The starting design is a 63-residue minibinder that lays a strand and a helix against its target, a HIT domain-containing protein from unclassified Candidatus Latescibacteria. All structures and binding effects here are computational predictions, with no experimental measurements behind them.

Target sequence: MKRIYAPWRYEYLISAKKEDECLFCELAKGGDVRSKWILHRGKLWYVVLNIYPYTSGHIMVVCNRHIESFSELTPEENTEFMGLMSRSEKAIKKAYRPHGINVGANLGRSAGAGIVGHLHIHLVPRWHGDTNYMTAIGETRVVSEDLEESYEKLKSSF

Starting design: GALVPMNMFFRLDRKDLDNVLRFMKQLAKALGYKRYRITVKPNPDDPDGDIMDVFITLFPPDN

A model of the two together, with the target as the first chain:
């Protein structure tokens, strides 16, 4: 079984303790400068670049509503999510041709004590051997692509 | 495009496990994966035993 890296390494840097402080809510409204990194705004979800990427092409699929788990999704939210995951997987493959994709989320109470979690799912492109380069230097050091380059590669696929 | 391996990790409350597993099976189907493996373990850092770690591997076709 291949080792699985948790894609939320810097989650505490963007997490909020109250909904009125939630970055993901502000991005849903278009109220933050980081909304320029949004690749797609759907009816019920949006897709955005992770600005602290684990690897090039690290993106997040984020629910517009501030909910904490998949159990809270409406049927329409569920249907749109499935489509966006498919579109995101295809976009990553076209732009980066990775050897694999890691997907992950912390849901509900597991988002951390005193933190009001906002449902979002990470997709992280992976390449053979990227684990061997990550030991002492940190995984972000192997990411040479800037956010504007990532945006240009991915935007047209949405 | 050809499918690539997809490794999924979710950390969740035990109460949500059945719903998340159903959701992930729907996702695998929607993405076109026919074969997957699921491993569920209690999170070792949760003394109450309420938090579960769910590992899912989606396998591309063998051809």
């Amino acid at each position: 079984m291949k080792r699985i890296y948790a894609p939320w390494r810097y989650e505490y840097l963007i997490s909020a303790k109250k909904e009125d402080e939630c970055l993901f809510c502000e991005l849903a409204k278009g109220g933050d400068v980081r909304s320029k990194w949004i690749l797609h705004r759907g009816k019920l979800w949006y897709v955005v670049l992770n600005i602290y990427p684990y690897t090039s092409g690290h993106i997040m699929v984020v629910c517009n509503r501030h909910i904490e788990s998949f159990s809270e999704l409406t049927p329409e939210e569920n249907t749109e999510f499935m489509g966006l995951m498919s579109r995101s997987e295809k976009a990553i493959k076209k732009a980066y041709r990775p050897h694999g994709i890691n997907v992950g989320a912390n849901l509900g109470r597991s988002a951390g004590a005193g933190i009001v979690g906002h449902l979002h799912i990470h997709l992280v492109p992976r390449w053979h051997g990227d684990t061997n380069y990550m030991t002492a230097i940190g995984e972000t050091r192997v990411v040479s692509e800037d956010l504007e380059e990532s945006y240009e590669k991915l935007k047209s696929s949405f | 495009g050809a499918l690539v391996p997809m490794n999924m990790f979710f950390r969740l409350d035990r109460k949500d496990l059945d719903n998340v597993l159903r959701f992930m099976k729907q996702l695998a189907k929607a993405l076109g994966y026919k074969r997957y493996r699921i491993t569920v373990k209690p999170n070792p850092d949760d003394p109450d035993g309420d938090i579960m770690d769910v590992f899912i591997t989606l396998f591309p076709p063998d051809n």

Binder residues 5 to 11 pair through backbone hydrogen bonds with target Ile101, Val103, Ala105 and Leu107, with the binder's Phe9 resting against target Ala6 and Trp8. From the binder's helix, Phe23, Leu27 and Leu31 cover a largely hydrophobic target surface that includes Phe70, Phe81, Met82 and Met85. Each step makes replacements in the running best, initially this design, and is compared with it.

The first step, Met6→Ala + Ile51→Tyr, gives a much poorer predicted binder. Met6 lies across target Glu89, Ile101 and Val103, whereas alanine only grazes Ile101. Tyr51 keeps isoleucine's contacts and adds a hydrogen bond to the backbone of target Arg109. Lost packing at position 6 may outweigh that bond, though the replacements are not tested separately.

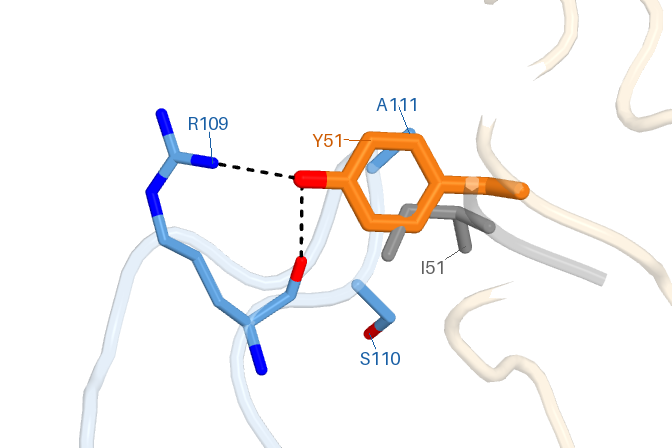
Ile51→Tyr beside target Arg109, Ser110 and Ala111, with the old side chain gray, the new one orange and target residues blue. Only one of the repeated predictions is pictured each time, with dashes for its possible hydrogen bonds; the description keeps to bonds found in a majority of the models.

With Phe9→Tyr + Leu31→Ala, the design is again a much poorer predicted binder. Tyrosine preserves the strand pairing and the contacts with target Ala6 and Trp8, so the contacts reveal no cost for its hydroxyl. Alanine gives up leucine's hold on target Met85 and Ser86, plausibly uncovering the edge of the hydrophobic patch.

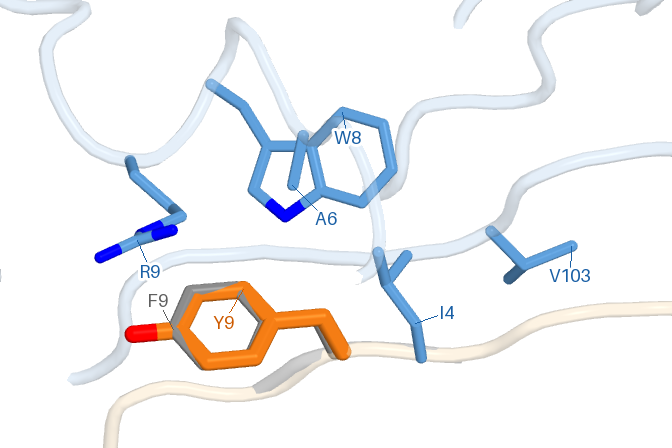
Phe9→Tyr near target Ala6, Trp8 and Val103.

Met24→Gln + Gln26→Ser leaves predicted binding about the same. Binder position 24 loses its contact with target Phe70, and position 26 trades a hydrogen bond to target Asn78 for contact with Met82. Neither original interaction appears essential, and the starting design stays.

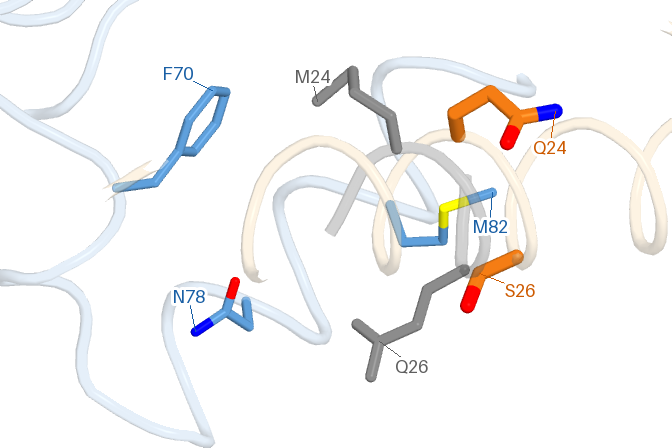
Gln26→Ser and Met24→Gln with target Phe70, Asn78 and Met82.

Val4→Phe + Arg11→Ser + Val20→Thr + Phe23→Arg makes neither a better nor a poorer predicted binder. Phe4 meets the same target residues as valine, Ser11 retains the backbone bonds, and Thr20 settles against target Phe70. Arg23 loses the ring's contacts with target Phe81 and Met82, but still lies against Phe70 and Leu73 and hydrogen-bonds to Asn78 and the Phe70 backbone. Its long hydrocarbon stem and polar tip may together compensate for the ring.

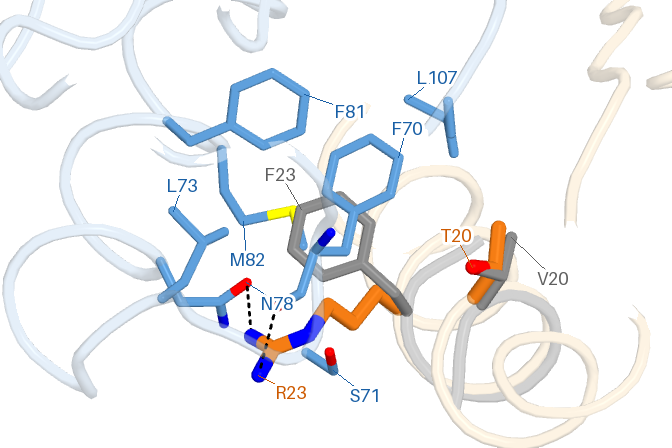
Phe23→Arg and Val20→Thr among target Phe70, Leu73, Asn78 and Leu107.

Next, Met8→Tyr + Phe9→Tyr + Leu31→Ala + Tyr33→Val produces a far poorer predicted binder. The variant cannot be placed reliably on the target, so its contacts cannot be read. It repeats an unfavorable pair of replacements and also alters Met8, which normally rests on target Val103.

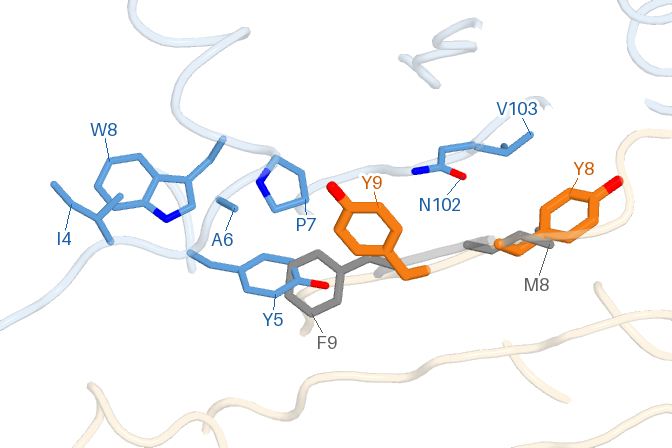
Phe9→Tyr and Met8→Tyr near target Ala6, Trp8 and Val103.

Asn19→Thr + Val20→Phe yields a better predicted binder and becomes the running best. Threonine keeps asparagine's contact with target Ser71. Valine hardly reaches target Phe70 and Leu107, but phenylalanine lies against both, suggesting that the ring fills spare hydrophobic space. Elsewhere, binder Asp16 and Tyr33 gain hydrogen bonds to target Ser71 and Glu89, respectively, so the benefit may be shared.

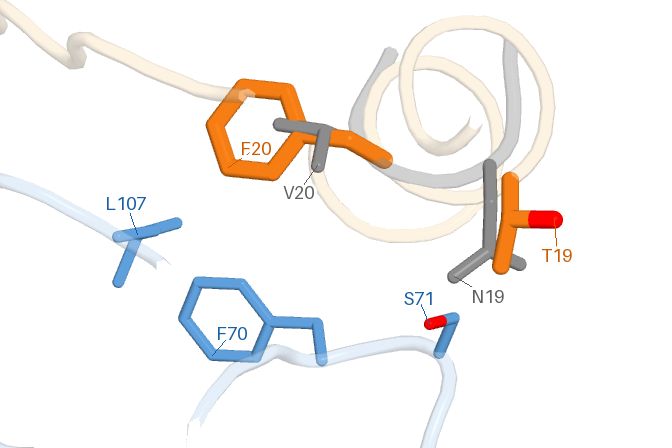
Val20→Phe and Asn19→Thr beside target Phe70, Ser71 and Leu107.

Against this design, Asp16→Ser + Phe55→Tyr is a poorer predicted binder. The shorter serine loses aspartate's hydrogen bond to target Ser71, while the ring at position 55 shifts from target Arg3 to Lys2. Binder Arg11 also lets go of target Ser110. The missing Ser71 bond is one possible cause.

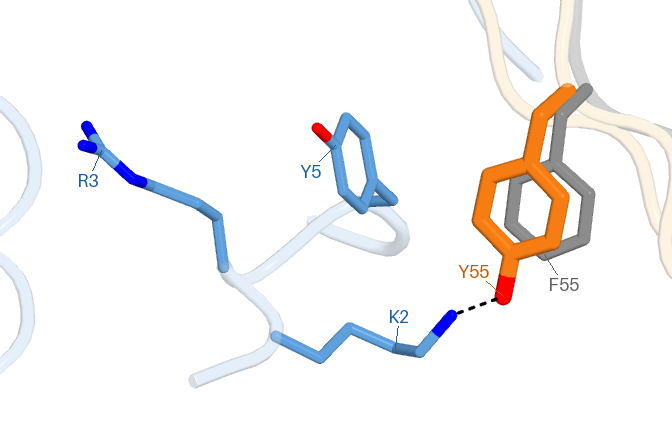
Phe55→Tyr near target Lys2, Arg3 and Tyr5.

A much poorer predicted binder results from Leu12→Phe + Phe23→His. Phe12 still touches target Leu107. His23 hydrogen-bonds to target Asn78 but abandons Phe70, Leu73, Phe81 and Met82. Unlike the arginine tried earlier, this compact polar ring keeps none of the hydrophobic contacts, which may explain the difference.

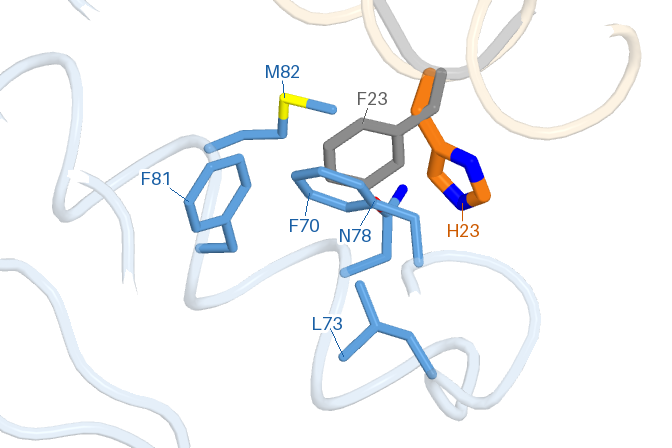
Phe23→His among target Phe70, Leu73, Asn78, Phe81 and Met82.

Gly1→Pro + Phe9→Tyr + Arg11→His + Leu12→Arg also gives a far poorer predicted binder, with no dependable placement on the target. Most of these replacements fall in the pairing strand, and one puts a charge where leucine met target Leu107. Their separate effects are unknown.

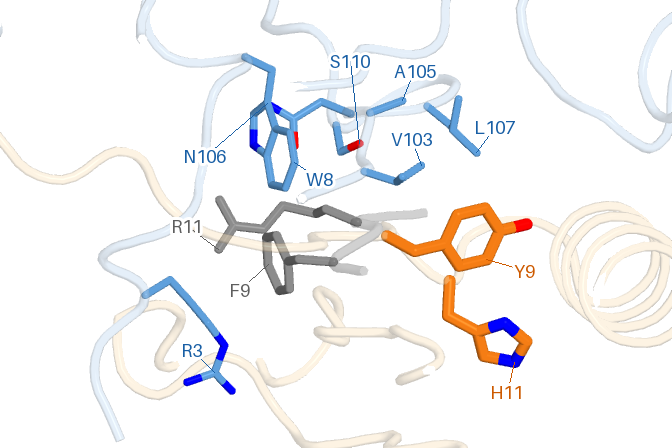
Phe9→Tyr and Arg11→His, laid onto the earlier design's pose, near target Trp8, Ala105, Leu107 and Ser110.

After Pro5→Val + Phe9→Tyr + Arg11→His + Phe20→Tyr, the design is a much poorer predicted binder. Val5 keeps the backbone bond to target Ile101, and Tyr20 still meets target Phe70 and Leu107. However, binder positions 9 and 11 both lose their backbone bonds to target Ala105, and His11 drops arginine's contacts with target Asn106 and Ser110. Side-chain changes thus seem able to loosen backbone pairing.

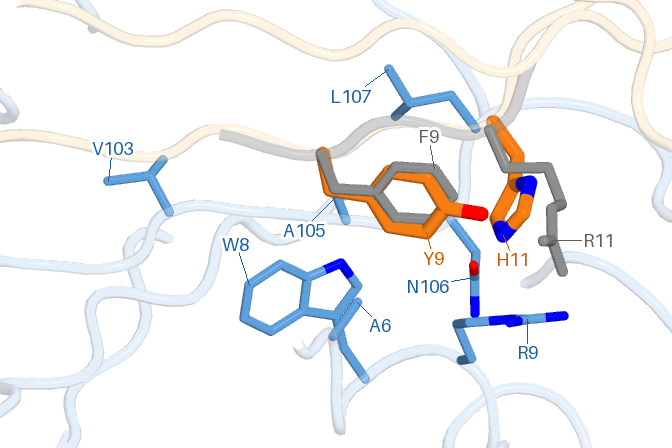
Phe9→Tyr and Arg11→His along target Trp8, Val103, Ala105 and Leu107.

Asp13→Glu + Phe20→His + Leu27→Met + Ile51→Arg is a comparable predicted binder and is not carried forward. Methionine, flexible and nonpolar, preserves leucine's contacts with target Phe81, Met82 and Met85. His20 keeps target Phe70 but loses Leu107. Meanwhile, Glu13 forms a salt bridge with target Arg109, and Arg51 hydrogen-bonds to target Asn106 and the Leu107 backbone. Gains and losses may cancel.

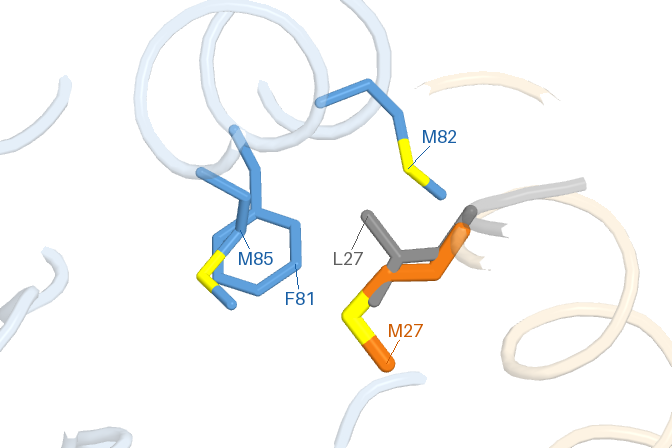
Leu27→Met against target Phe81, Met82 and Met85.

Gln26→Glu + Ala30→Val + Asp50→Glu + Phe55→Trp makes a better predicted binder, and the whole set enters the running best. Glu26 lies against target Met82, which glutamine only brushed, and Val30 offers that methionine more nonpolar surface than alanine did. Yet Glu50 loses aspartate's salt bridge to target Arg109, and Trp55 gives up the contact with target Arg3. Closer packing around Met82 is a reasonable guess, but the contacts do not settle it.

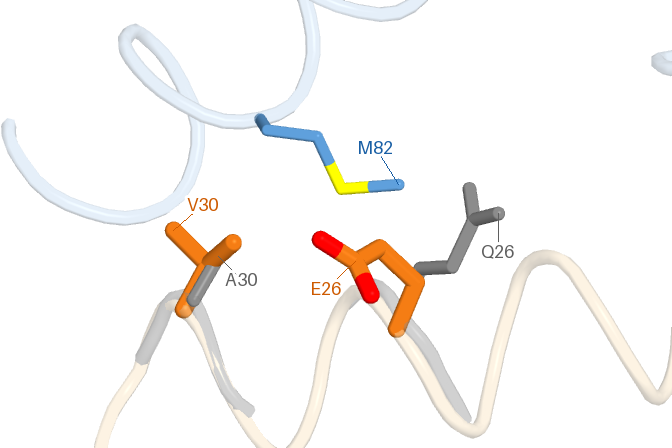
Ala30→Val and Gln26→Glu beside target Met82.

From there, Ala2→Ile + Leu3→Ile + Phe9→Leu + Leu12→Met gives a much poorer predicted binder. Ile2 keeps the backbone bond to target Lys93, position 3 remains marginal, and Met12 still meets target Leu107. Leu9 retains the strand pairing and touches target Trp8 but no longer reaches Ala6. With the tyrosine variants, this hints that phenylalanine fits this site particularly well, although position 9 never changes alone.

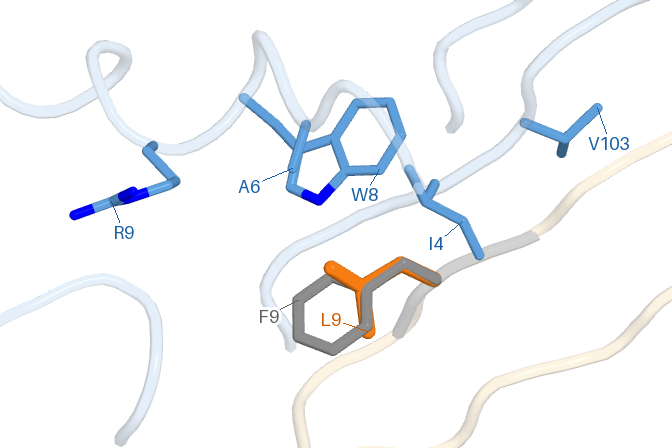
Phe9→Leu near target Ala6, Trp8 and Val103.

Asp13→Ser + Phe23→Leu + Leu27→Tyr + Tyr33→Phe is likewise a far poorer predicted binder. Leu23 holds target Phe70 and Asn78 but loses Leu73, Phe81 and Met82, without arginine's compensating bonds. Tyr27 keeps leucine's partners. Ser13 loses aspartate's hydrogen bond to the target Arg109 backbone, and Phe33 lacks the hydroxyl that bonded to target Glu89. Both packing and polar contacts are thinned.

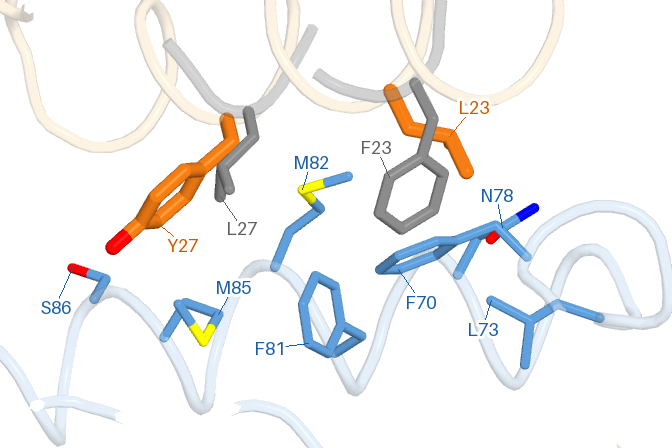
Phe23→Leu and Leu27→Tyr against target Phe70, Leu73, Phe81, Met82 and Met85.

The pair Asp16→Asn + Tyr33→Glu produces a much poorer predicted binder. Asparagine still hydrogen-bonds to target Ser71, though without aspartate's charge. Glu33 loses tyrosine's bond to target Glu89 and may be repelled by that carboxylate. Nearby, binder Leu31 slips off target Met85.

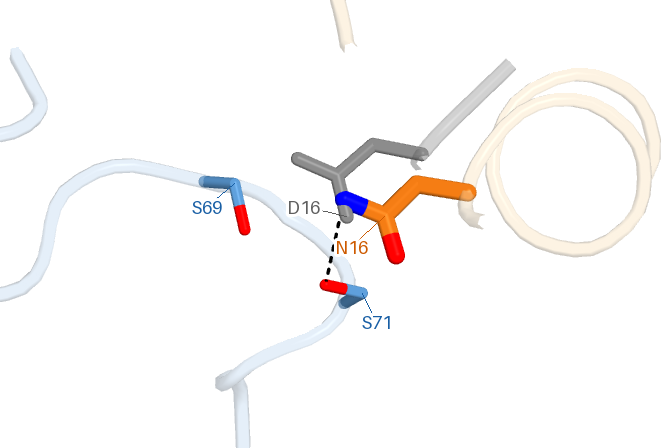
Asp16→Asn beside target Ser69 and Ser71.

Pro5→Ala + Asp16→Gln, too, is a much poorer predicted binder. Alanine preserves the backbone bond to target Ile101, while the longer glutamine bonds to target Ser69 instead of Ser71. Such modest contact changes hardly explain the large drop; proline's rigidity or aspartate's charge may matter.

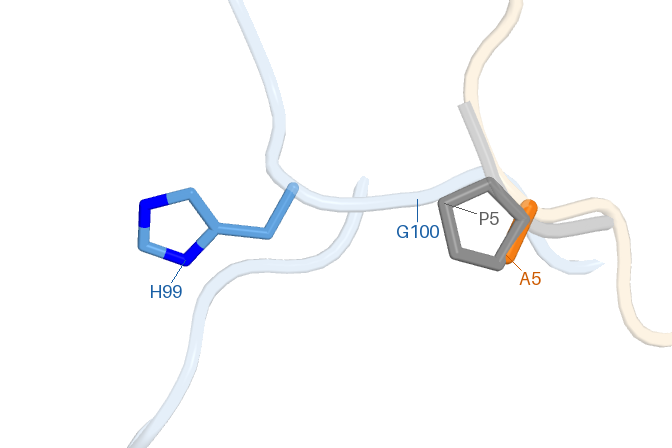
Pro5→Ala near target His99 and Gly100.

With Pro5→Gln + Asp13→Gly + Glu26→Phe + Ile51→Trp, the result is a poorer predicted binder. Gln5 keeps the bond to target Ile101, Phe26 stays on target Met82, and Trp51 gains packing against target Gly108 and Arg109. Gly13, however, loses aspartate's hold on Arg109, and binder Val30 leaves Met82. Replacing proline and introducing glycine may also make the strand too flexible.

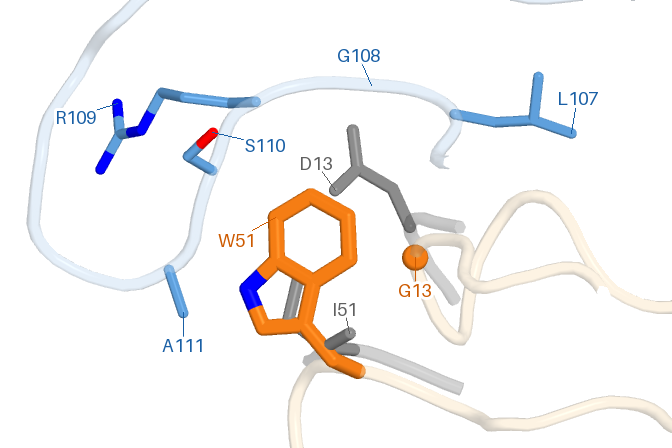
Ile51→Trp and Asp13→Gly beside target Leu107, Gly108, Arg109 and Ser110.

Asn7→Tyr + Glu26→Lys + Leu27→His + Leu31→Ala yields a far poorer predicted binder. Tyr7 keeps the strand pairing and adds a backbone hydrogen bond to target Asn102, and Lys26 still touches target Met82. His27 sets a polar ring against target Met82 and Met85, while Ala31 again loses Met85. A less hydrophobic helix face is a plausible cause.

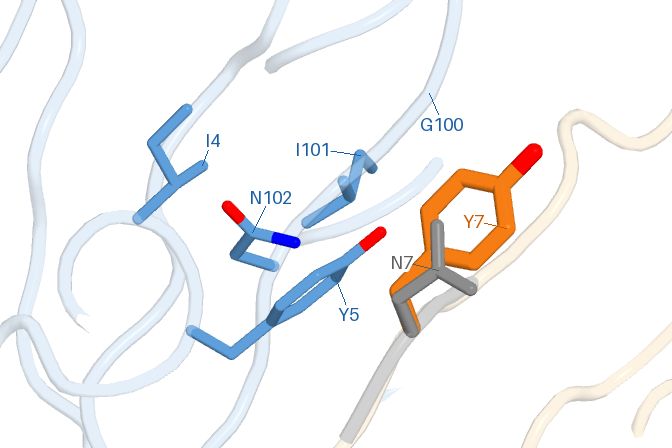
Asn7→Tyr near target Gly100, Ile101 and Asn102.

Phe9→Tyr + Phe20→Tyr + Phe23→Trp + Leu27→Asp gives a much poorer predicted binder whose position on the target is uncertain. Burying aspartate where leucine met target Met82 and Met85 should be costly, and the larger rings may crowd their sites, but no contacts are available to confirm either idea.

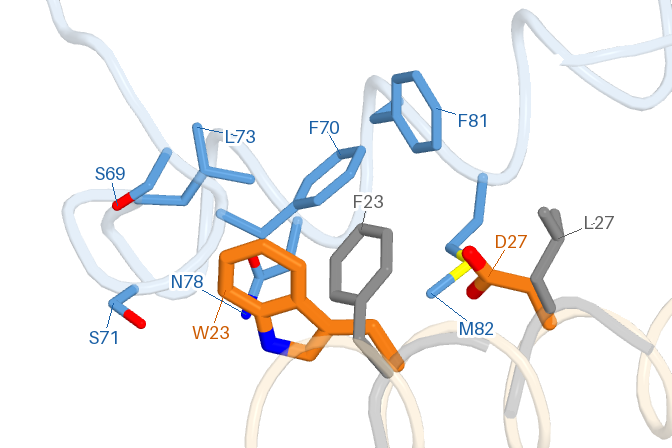
Phe23→Trp and Leu27→Asp, laid onto the earlier design's pose, near target Phe70, Leu73, Phe81 and Met82.

The overall best carries Asn19→Thr + Val20→Phe together with Gln26→Glu + Ala30→Val + Asp50→Glu + Phe55→Trp. It is a far better predicted binder than the starting design, and its interface is modelled with confidence.

Final design: GALVPMNMFFRLDRKDLDTFLRFMKELAKVLGYKRYRITVKPNPDDPDGEIMDVWITLFPPDN

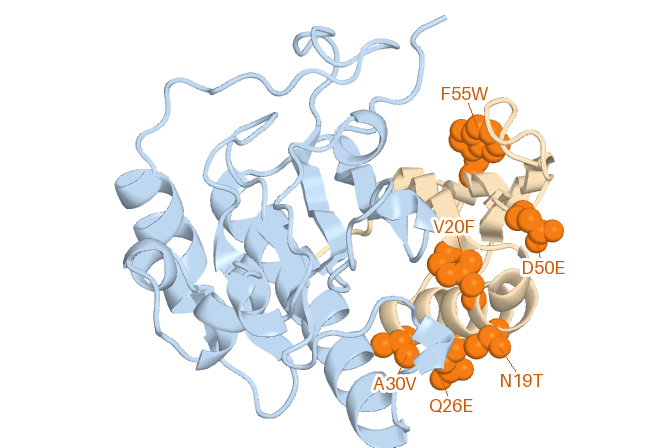
The final complex, with the target pale blue, the binder pale orange and side chains that differ from the start shown as orange spheres.

For this target, the predictions favor a binder strand paired from target Ile101 to Leu107, with binder Pro5 at its entrance, Met6 over target Ile101, Phe9 against target Ala6 and Trp8, and Leu12 on target Leu107. On the binder's helix, they favor Phe20 and Phe23 around target Phe70, leucine or methionine at 27, and Val30 and Leu31 along target Met82 and Met85. Arginine at 23 and histidine at 20 are tolerated in combinations that add polar contacts. At the rim, they favor an acidic binder residue at 13 near target Arg109, binder Asp16 bonded to target Ser71, and binder Tyr33 bonded to target Glu89.

Because replacements always come in groups, these preferences are inferences. The predictions argue against tyrosine or leucine at binder position 9, alanine at 6 or 31, histidine or leucine at 23, polar side chains at 27, and counting on an extra hydrogen bond to make up for lost hydrophobic packing.